Interviewer: What surface does this binder cover?

Designer: A long stretch of a TetR family transcriptional regulator from Acetobacter, where arginine-rich helices and neighbouring loops present positive charges among aromatic and aliphatic patches. A two-helix minibinder lies across it. Every structure here is predicted, and every binding outcome is computed from the modelled interface rather than measured.

Interviewer: The target sequence is: MNSIWSRRDIEGAGGLIPLSIWRHAWEGDSFRAEVSVKAHFNPGPLPQLSDLFRMPASSTTVRRRTQADRSAATRTKIIHATVTLLQTQGYAATTIQRIAKVAGVSLGALQHHYPAKAQIMAMVLRHYALKRTRLYRPAMRRKSQPEQRVDAMLDAMWTLVTEGPDFIATVEIELARRSDPELAAATEPVLARIDQFMTRWLSGRQHGQPDPKFVTLRLLNSTFLRGVAIEIARGTPLSDLQEAYQIWCGFSRAELLKIVQRNNLTAESQ

The starting binder is: MTIEEQIDKLFDELEEKGKELEKLKREFLIVAYSPNLSNKTFNKAVKLLGQIHNTKMDIELILTKIEEKMEELEKEEAK

Predicted complex (target, then binder):
């Protein structure tokens, strides 16, 4: 959504509410944002605005919470805090103490569920990997034409790397694994499981070994996307990266299409 | 329904909730561009934030179910 909602679109509207307040409402716990609102607004109607960001989840528009809802809400706070810190401060500075503070949870409660930083990072990787399947769902449908499936894969990849802080946060975790054996041990099963399921669902869910070329192309595409994420973090204009992506898509589309068409022919003869 | 078919259904539910969340966020941004924050636009913003919260929680619960079904599939295939 960051790429859809350019700074000009928001700032040019002439609104009285700072961009950071709206981003906080979008990306954070909108019911826990009172500190930022109070610091930036001295109210005419602003007590009403600050009530927006302090509203309890039990408001008339928020359904009653079950125990599962409460657990999911706490996990979401921890994930959001972790991703924000990874994006803005990097892996080393993202301590359990800082995560708890930004998430608004007690350190003891956090450590009861996640005794070490590595377990939090594994949860973040799992959650992000599963969340991104939403973007890939059109490409997972076997009834779609091969061209539509391949184009859906490429569209999902662009959205994944350009929309939100999640992708660069995963890059931070992955780089840290080289020098942190506990992190590597905690995250490896998660990464392997998700890769196996994504490969299976994107390749038409055939049993047996996946097509080696498909596995290699997925690696190549993820390698390119990590490079794009780094360039975004370095401030490279999105328009330049979009042009680079179009060139990349020319190569990747042709190879993906060959594999998707071959797999359809093989499934039909069986 | 096979475990694979259950996972496909959950992926479909996840996609639909994602589209709903995206629509709600766009509607909230339109309110945020309002140059005059009135009681009416404030009440609309409150309603949209509640809906966004509920939809985010639905997404989190669906993700939990998908993970559980992936584990179930792995166990079934190990037999």
């Amino acid at each position: 959504m960051n790429s859809i909602w350019s700074r000009r679109d928001i700032e040019g509207a002439g609104g009285l509410i700072p961009l950071s307040i709206w981003r906080h409402a979008w990306e954070g716990d909108s019911f826990r944002a009172e500190v930022s609102v109070k610091a930036h607004f001295n109210p005419g109607p602003l007590p009403q605005l600050s009530d927006l960001f302090r509203m309890p989840a039990s408001s008339t528009t928020v359904r009653r919470r079950t125990q599962a809802d409460r657990s999911a809400a706490t996990r979401t706070k921890i994930i959001h805090a972790t991703v924000t810190l990874l994006q803005t401060q990097g892996y080393a500075a993202t301590t359990i103490q800082r995560i708890a503070k930004v998430a608004g949870v007690s350190l003891g409660a956090l450590q009861h569920h996640y005794p070490a930083k590595a377990q939090i990072m594994a949860m973040v990787l799992r959650h992000y990997a599963l969340k991104r399947t939403r973007l890939y769902r059109p490409a997972m449908r076997r009834k779609s034409q091969p061209e539509q499936r391949v184009d859906a894969m490429l569209d999902a990849m662009w959205t994944l790397v350009t929309e939100g802080p999640d992708f660069i946060a995963t890059v931070e975790i992955e780089l840290a694994r080289r020098s942190d054996p506990e992190l590597a041990a905690a995250t490896e099963p998660v990464l392997a499981r998700i890769d196996q399921f994504m490969t299976r669902w994107l390749s038409g869910r055939q049993h047996g070994q996946p097509d080696p070329k498909f596995v290699t192309l997925r690696l190549l595409n993820s390698t390119f996307l990590r490079g794009v994420a780094i360039e975004i973090a370095r401030g490279t204009p999105l328009s330049d990266l979009q042009e680079a992506y179009q060139i990349w898509c020319g190569f990747s589309r042709a190879e993906l299409l060959k594999i998707v068409q071959r797999n359809n022919l093989t499934a039909e003869s069986q | 329904m096979t475990i694979e078919e259950q996972i496909d259904k959950l992926f479909d539910e996840l996609e639909e909730k994602g589209k709903e969340l995206e629509k709600l966020k766009r509607e909230f941004l339109i309110v945020a561009y309002s140059p005059n924050l009135s009681n009416k636009t404030f009440n609309k913003a409150v309603k949209l934030l509640g809906q966004i919260h509920n939809t985010k929680m639905d997404i989190e619960l669906i993700l939990t179910k998908i993970e559980e079904k992936m584990e179930e599939l792995e166990k079934e295939e190990a037999k």

That is our template, a role that passes to any variant that outranks it. What happens with binder swaps Asp8Asn, Phe28Asn and Glu74Lys?

Designer: In the template, Asp8 forms salt bridges with target Arg137 and Arg205, Phe28 rests against target Trp22 and Ala25, and Glu74 pairs with target Arg193. The variant is a far poorer predicted binder and cannot be placed reliably. Losing two acids and an aromatic contact probably contributes.

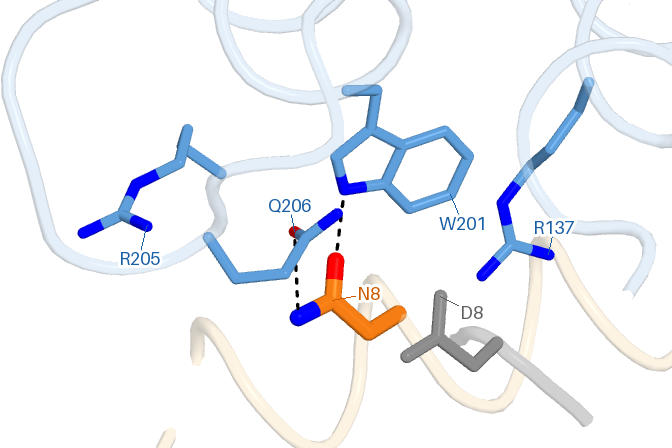
Asp8Asn is shown with the old side chain gray, the new one orange, and target Arg137, Trp201 and Arg205 blue. In every panel, a dashed line is a polar contact in that particular model; the text counts only contacts that most of the models share.

Interviewer: What about Glu4Asp, Phe42Trp and Asp58Trp?

Designer: Glu4 and Asp58 pair with target Arg200 and Arg63 respectively, while Phe42 touches target Leu52. Predicted affinity decreases sharply, leaving the pose uncertain. Two bulky indoles may fit badly, and one replaces a salt-bridging acid.

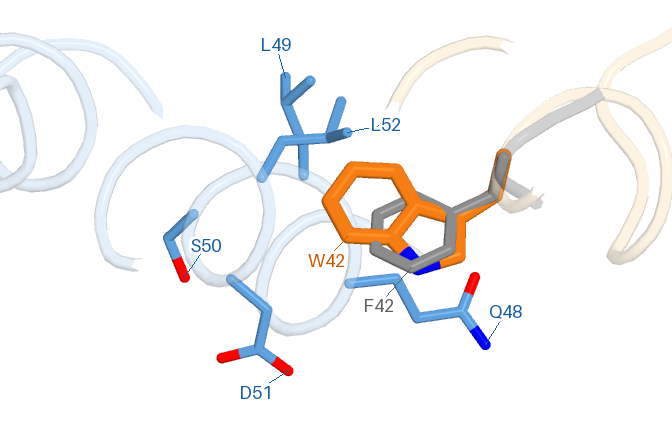
Phe42Trp is laid onto the template's pose near target Gln48, Leu49 and Leu52.

Interviewer: And Leu14Tyr, Thr64Asn and Glu71Ala?

Designer: Leu14 lies against target Arg134, Thr64 grazes target Arg75, and Glu71 pairs with target Arg193. This is expected to be a weaker binder. Without a dependable pose, the missing charge pair is only a possible cause.

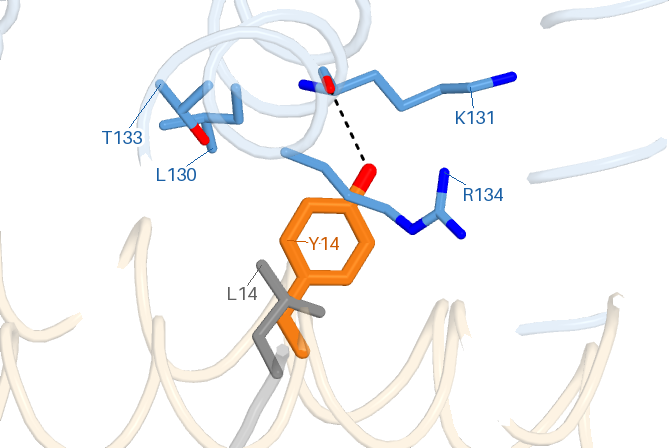
Leu14Tyr appears beside target Leu130, Lys131 and Arg134.

Interviewer: How do Glu15Lys, Leu37His and Phe42Ala fare?

Designer: Glu15 pairs with target Arg141, Leu37 in the binder's loop brushes target Leu49, and Phe42 meets target Leu52. The swaps are predicted to weaken binding greatly, and no trustworthy pose emerges. Lysine may repel the arginines, while alanine gives up hydrophobic surface.

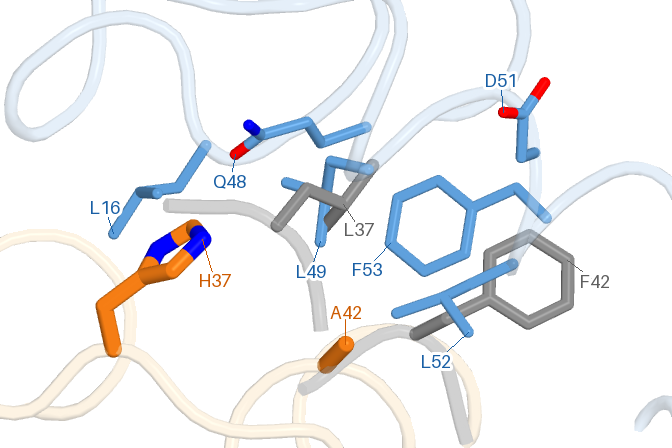
Phe42Ala and Leu37His are shown with target Leu49, Leu52 and Phe53.

Interviewer: What of Lys25Arg, Glu74Asp and Glu77Arg?

Designer: Lys25 leans on target Trp26, while Glu74 and Glu77 pair with target Arg193 and Arg200. Predicted affinity decreases steeply, with no settled placement. Shortening one acid and reversing the other's charge plausibly spoils those pairings.

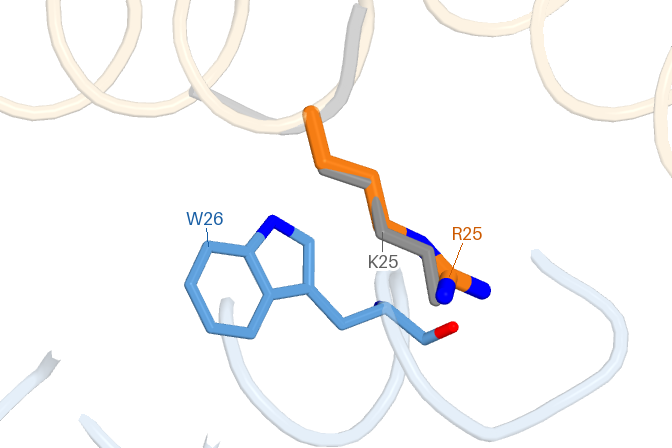
Lys25Arg is overlaid on the template's pose beside target Trp26.

Interviewer: And Asp8Ala, Glu15Asp and Glu67Arg?

Designer: All three acids engage target arginines: Asp8 reaches Arg137 and Arg205, Glu15 reaches Arg141, and Glu67 reaches Arg126. The variant is a much poorer predicted binder. Its pose is unresolved, but a worse charge match seems likely.

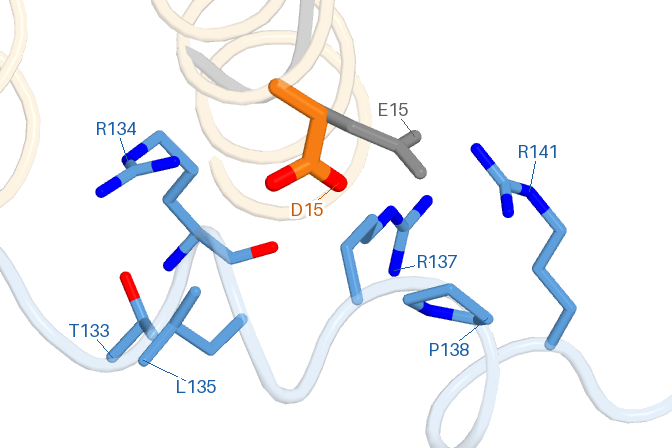
Glu15Asp is laid onto the template's pose near target Arg134, Arg137 and Arg141.

Interviewer: What about Leu14Tyr, Lys19Asp and Glu67Asp?

Designer: Leu14 touches target Arg134, Lys19 has no lasting partner, and Glu67 contacts target Arg126 and Leu130. Predicted affinity increases, so this becomes the template. Tyr14 hydrogen-bonds to the backbone of target Lys131, Asp19 pairs with target Arg134, and Asp67 adds a salt bridge to target Arg193. Better charge matching probably helps. Leu14Tyr also appears in an earlier losing variant, so it cannot take the credit alone.

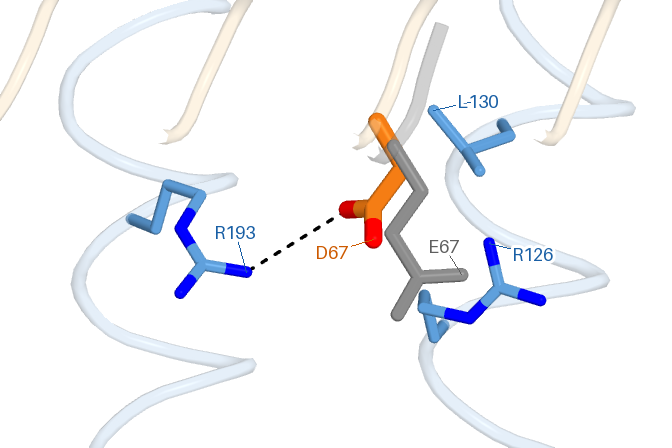
Glu67Asp appears with target Arg126, Leu130 and Arg193.

Interviewer: How do Leu29Lys, Leu61Asp and Asp67Glu compare?

Designer: Leu29 nestles against target Leu19 and Trp26, Leu61 touches target Ala68, and Asp67 bridges target Arg126 and Arg193. This is expected to be a much weaker binder. In a shifted pose, Lys29 finds no steady partner, Asp61 approaches the like-charged target Asp69, and Glu67 loses Arg193. Putting charges at hydrophobic contacts is a likely problem.

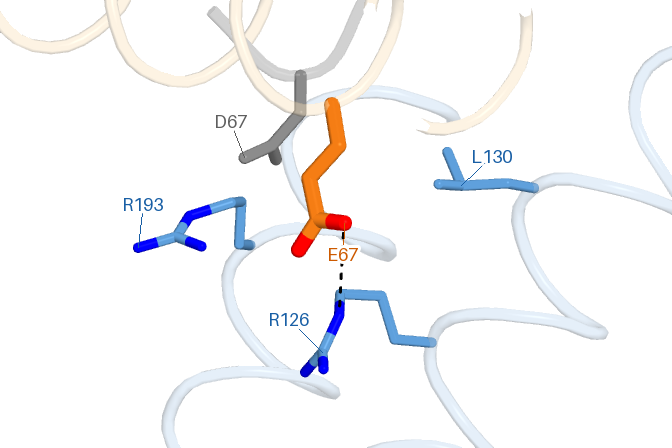
Asp67Glu is shown near target Arg126, Leu130 and Arg193.

Interviewer: And Glu22Gln, Tyr33Phe and Asp67Glu?

Designer: Glu22 skims target Arg134, Tyr33 hydrogen-bonds to the target backbone from Ile17 to Leu19, and Asp67 holds the same arginines. The variant is a poorer predicted binder. Phe33, lacking the hydroxyl, touches target Val37 instead, and Glu67 trades target Arg193 for Arg75. Either rearrangement could matter.

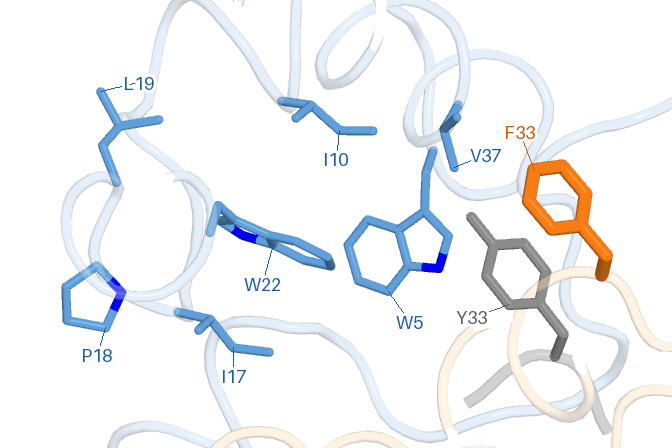
Tyr33Phe appears with target Ile17, Pro18, Leu19 and Val37.

Interviewer: What happens with Tyr33Leu, Leu49Tyr and Leu73Glu?

Designer: Besides those backbone bonds, Tyr33 contacts target Trp5 and Trp22. Leu49 hardly reaches target Trp26 and Ser30, while Leu73 sits against target Phe197 and Trp201. The swaps are predicted to strengthen binding greatly, and all enter the template. The pose shifts: Leu33 keeps Trp5, Tyr49 settles against target Leu52 and Phe53, and Glu73 pairs with target Arg193. The added aromatic packing and charge pair may outweigh the lost hydrogen bonds, though no swap is isolated.

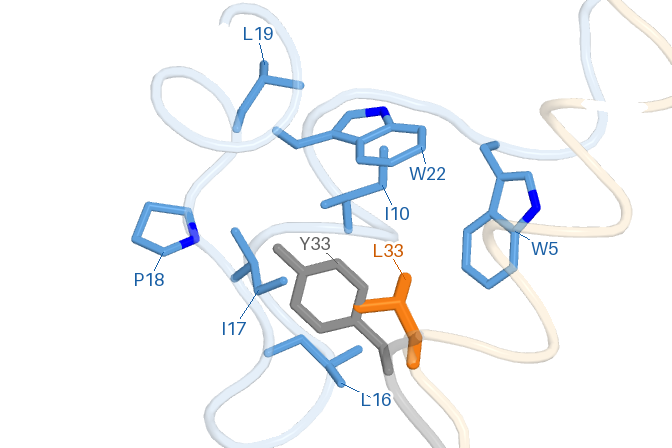
Tyr33Leu is shown with target Trp5, Ile17, Leu19 and Trp22.

Interviewer: What about Tyr14Trp, Glu15Ile and Asp19Ile?

Designer: Tyr14 now hydrogen-bonds to the backbone of target Leu130, Glu15 engages target Arg137 and Trp201, and Asp19 pairs with target Arg134 and Arg137. Predicted affinity decreases greatly. The binder adopts a different pose, with Trp14 by target Phe197 and Trp201, Ile15 by target Leu130, and Ile19 by target Pro189. The polar cluster probably helps set the helix's position.

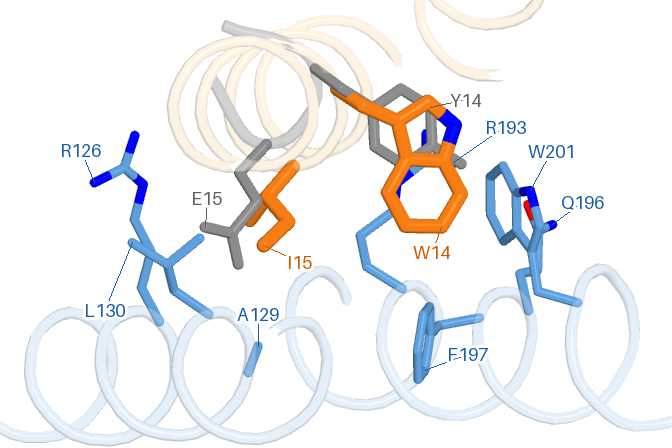
Tyr14Trp and Glu15Ile appear near target Leu130, Phe197 and Trp201, with the old binder laid onto the new pose.

Interviewer: And Glu4Arg, Phe28Tyr and Glu74Met?

Designer: Glu4 pairs with target Arg200, Phe28 touches target Trp26 and Leu52, and Glu74 now pairs with target Arg126. This is a far poorer predicted binder. The pose moves, with Arg4 near target Arg193, Tyr28 against target Trp22, and Met74 touching only target Pro189. Repulsion and lost salt bridges offer a likely explanation.

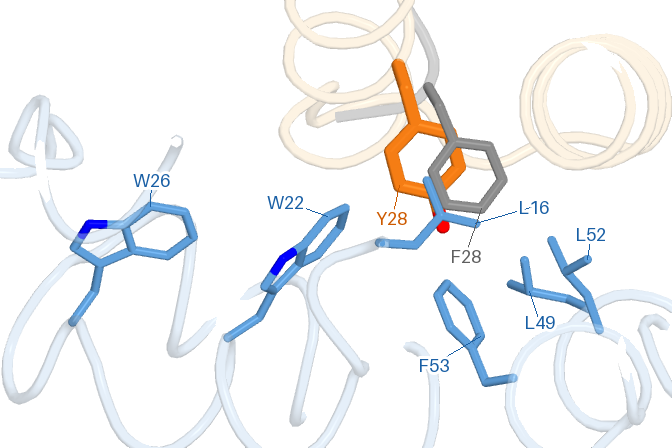
Phe28Tyr is shown among target Trp22, Trp26 and Leu52.

Interviewer: How do Glu15Asp, Asp58Gln and Leu63Gln fare?

Designer: Glu15 holds target Arg137 and Trp201, Asp58 pairs with target Arg63, and Leu63 rests on target Leu130. The variant is expected to be a far weaker binder, and its placement is unreliable. Shorter reach, lost charge and reduced hydrophobic contact could each contribute.

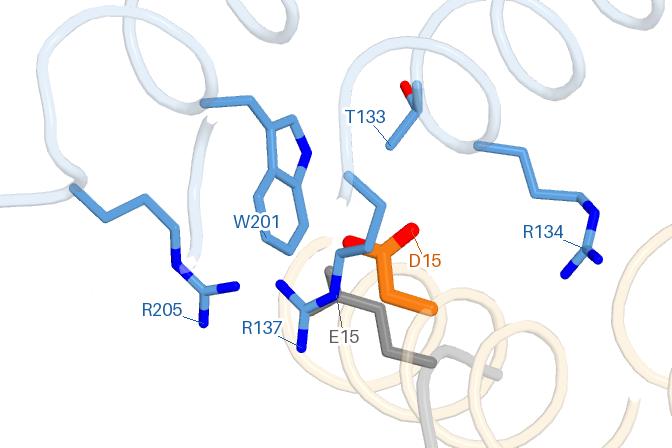
Glu15Asp appears beside target Arg134, Arg137 and Trp201.

Interviewer: What of Asp8Glu, Lys25Ile and Glu73Trp?

Designer: Asp8 pairs with target Arg200, Lys25 hydrogen-bonds to the backbone of target Trp26, and Glu73 pairs with target Arg193. Predicted affinity decreases. Glu8 keeps its partner, Ile25 meets target Trp22, and Trp73 lies against target Arg193, Gln196 and Phe197. The new packing apparently fails to offset the lost polar contacts, including salt bridges from binder Glu4 and Glu77.

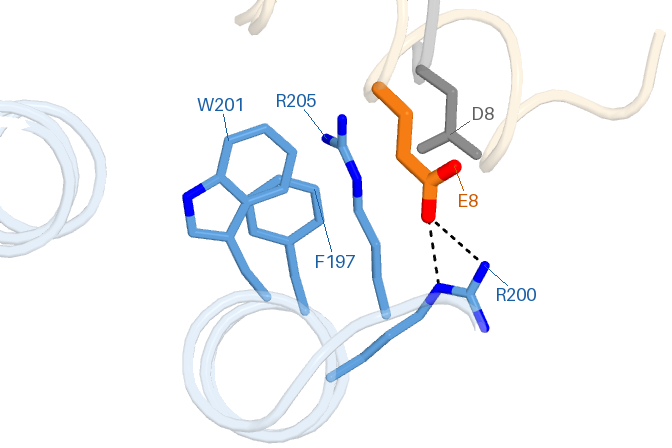
Asp8Glu is shown near target Arg200, Trp201 and Arg205.

Interviewer: Which design ranks highest overall?

Designer: The one carrying Leu14Tyr, Lys19Asp, Tyr33Leu, Leu49Tyr, Glu67Asp and Leu73Glu. It is a far better predicted binder than the start, with a confidently modelled interface.

Its sequence is: MTIEEQIDKLFDEYEEKGDELEKLKREFLIVALSPNLSNKTFNKAVKLYGQIHNTKMDIELILTKIDEKMEEEEKEEAK

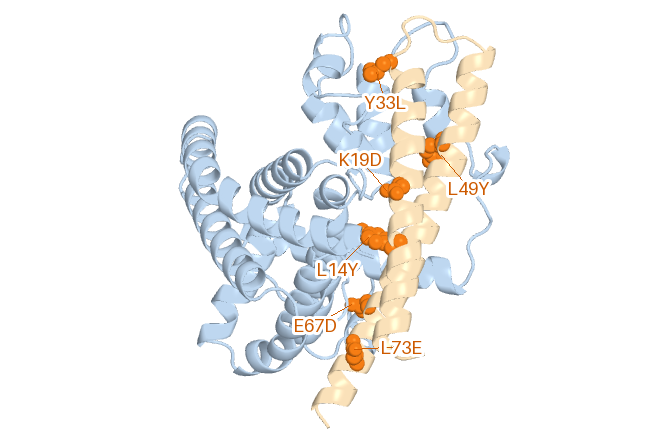
The whole final complex shows the target in pale blue, the binder in pale orange, and side chains that differ from the start as orange spheres.

Interviewer: So what does this target want from a binder?

Designer: The predictions favor acids facing its arginines. Binder Glu4 and Asp8 meet target Arg200, Glu15 and Asp19 meet the target's Arg134 and Arg137 patch, and Asp58 meets target Arg63. Further along, binder Asp67 and Glu74 pair with target Arg126, and Glu73 and Glu77 with target Arg193.

They also favor aromatic or aliphatic side chains between those charges: binder Phe11, Tyr14 and Leu63 around target Leu130, binder Leu29 and Leu33 against target Trp5, and binder Phe28, Phe42 and Tyr49 around target Leu52.

Because the swaps come in groups, each position's preference is an inference. Taken together, the predictions favor keeping that pattern and avoiding positive or neutral replacements for the paired acids, a shorter side chain at binder position 15, an acid beside target Asp69, and small or strongly polar residues at the hydrophobic contacts.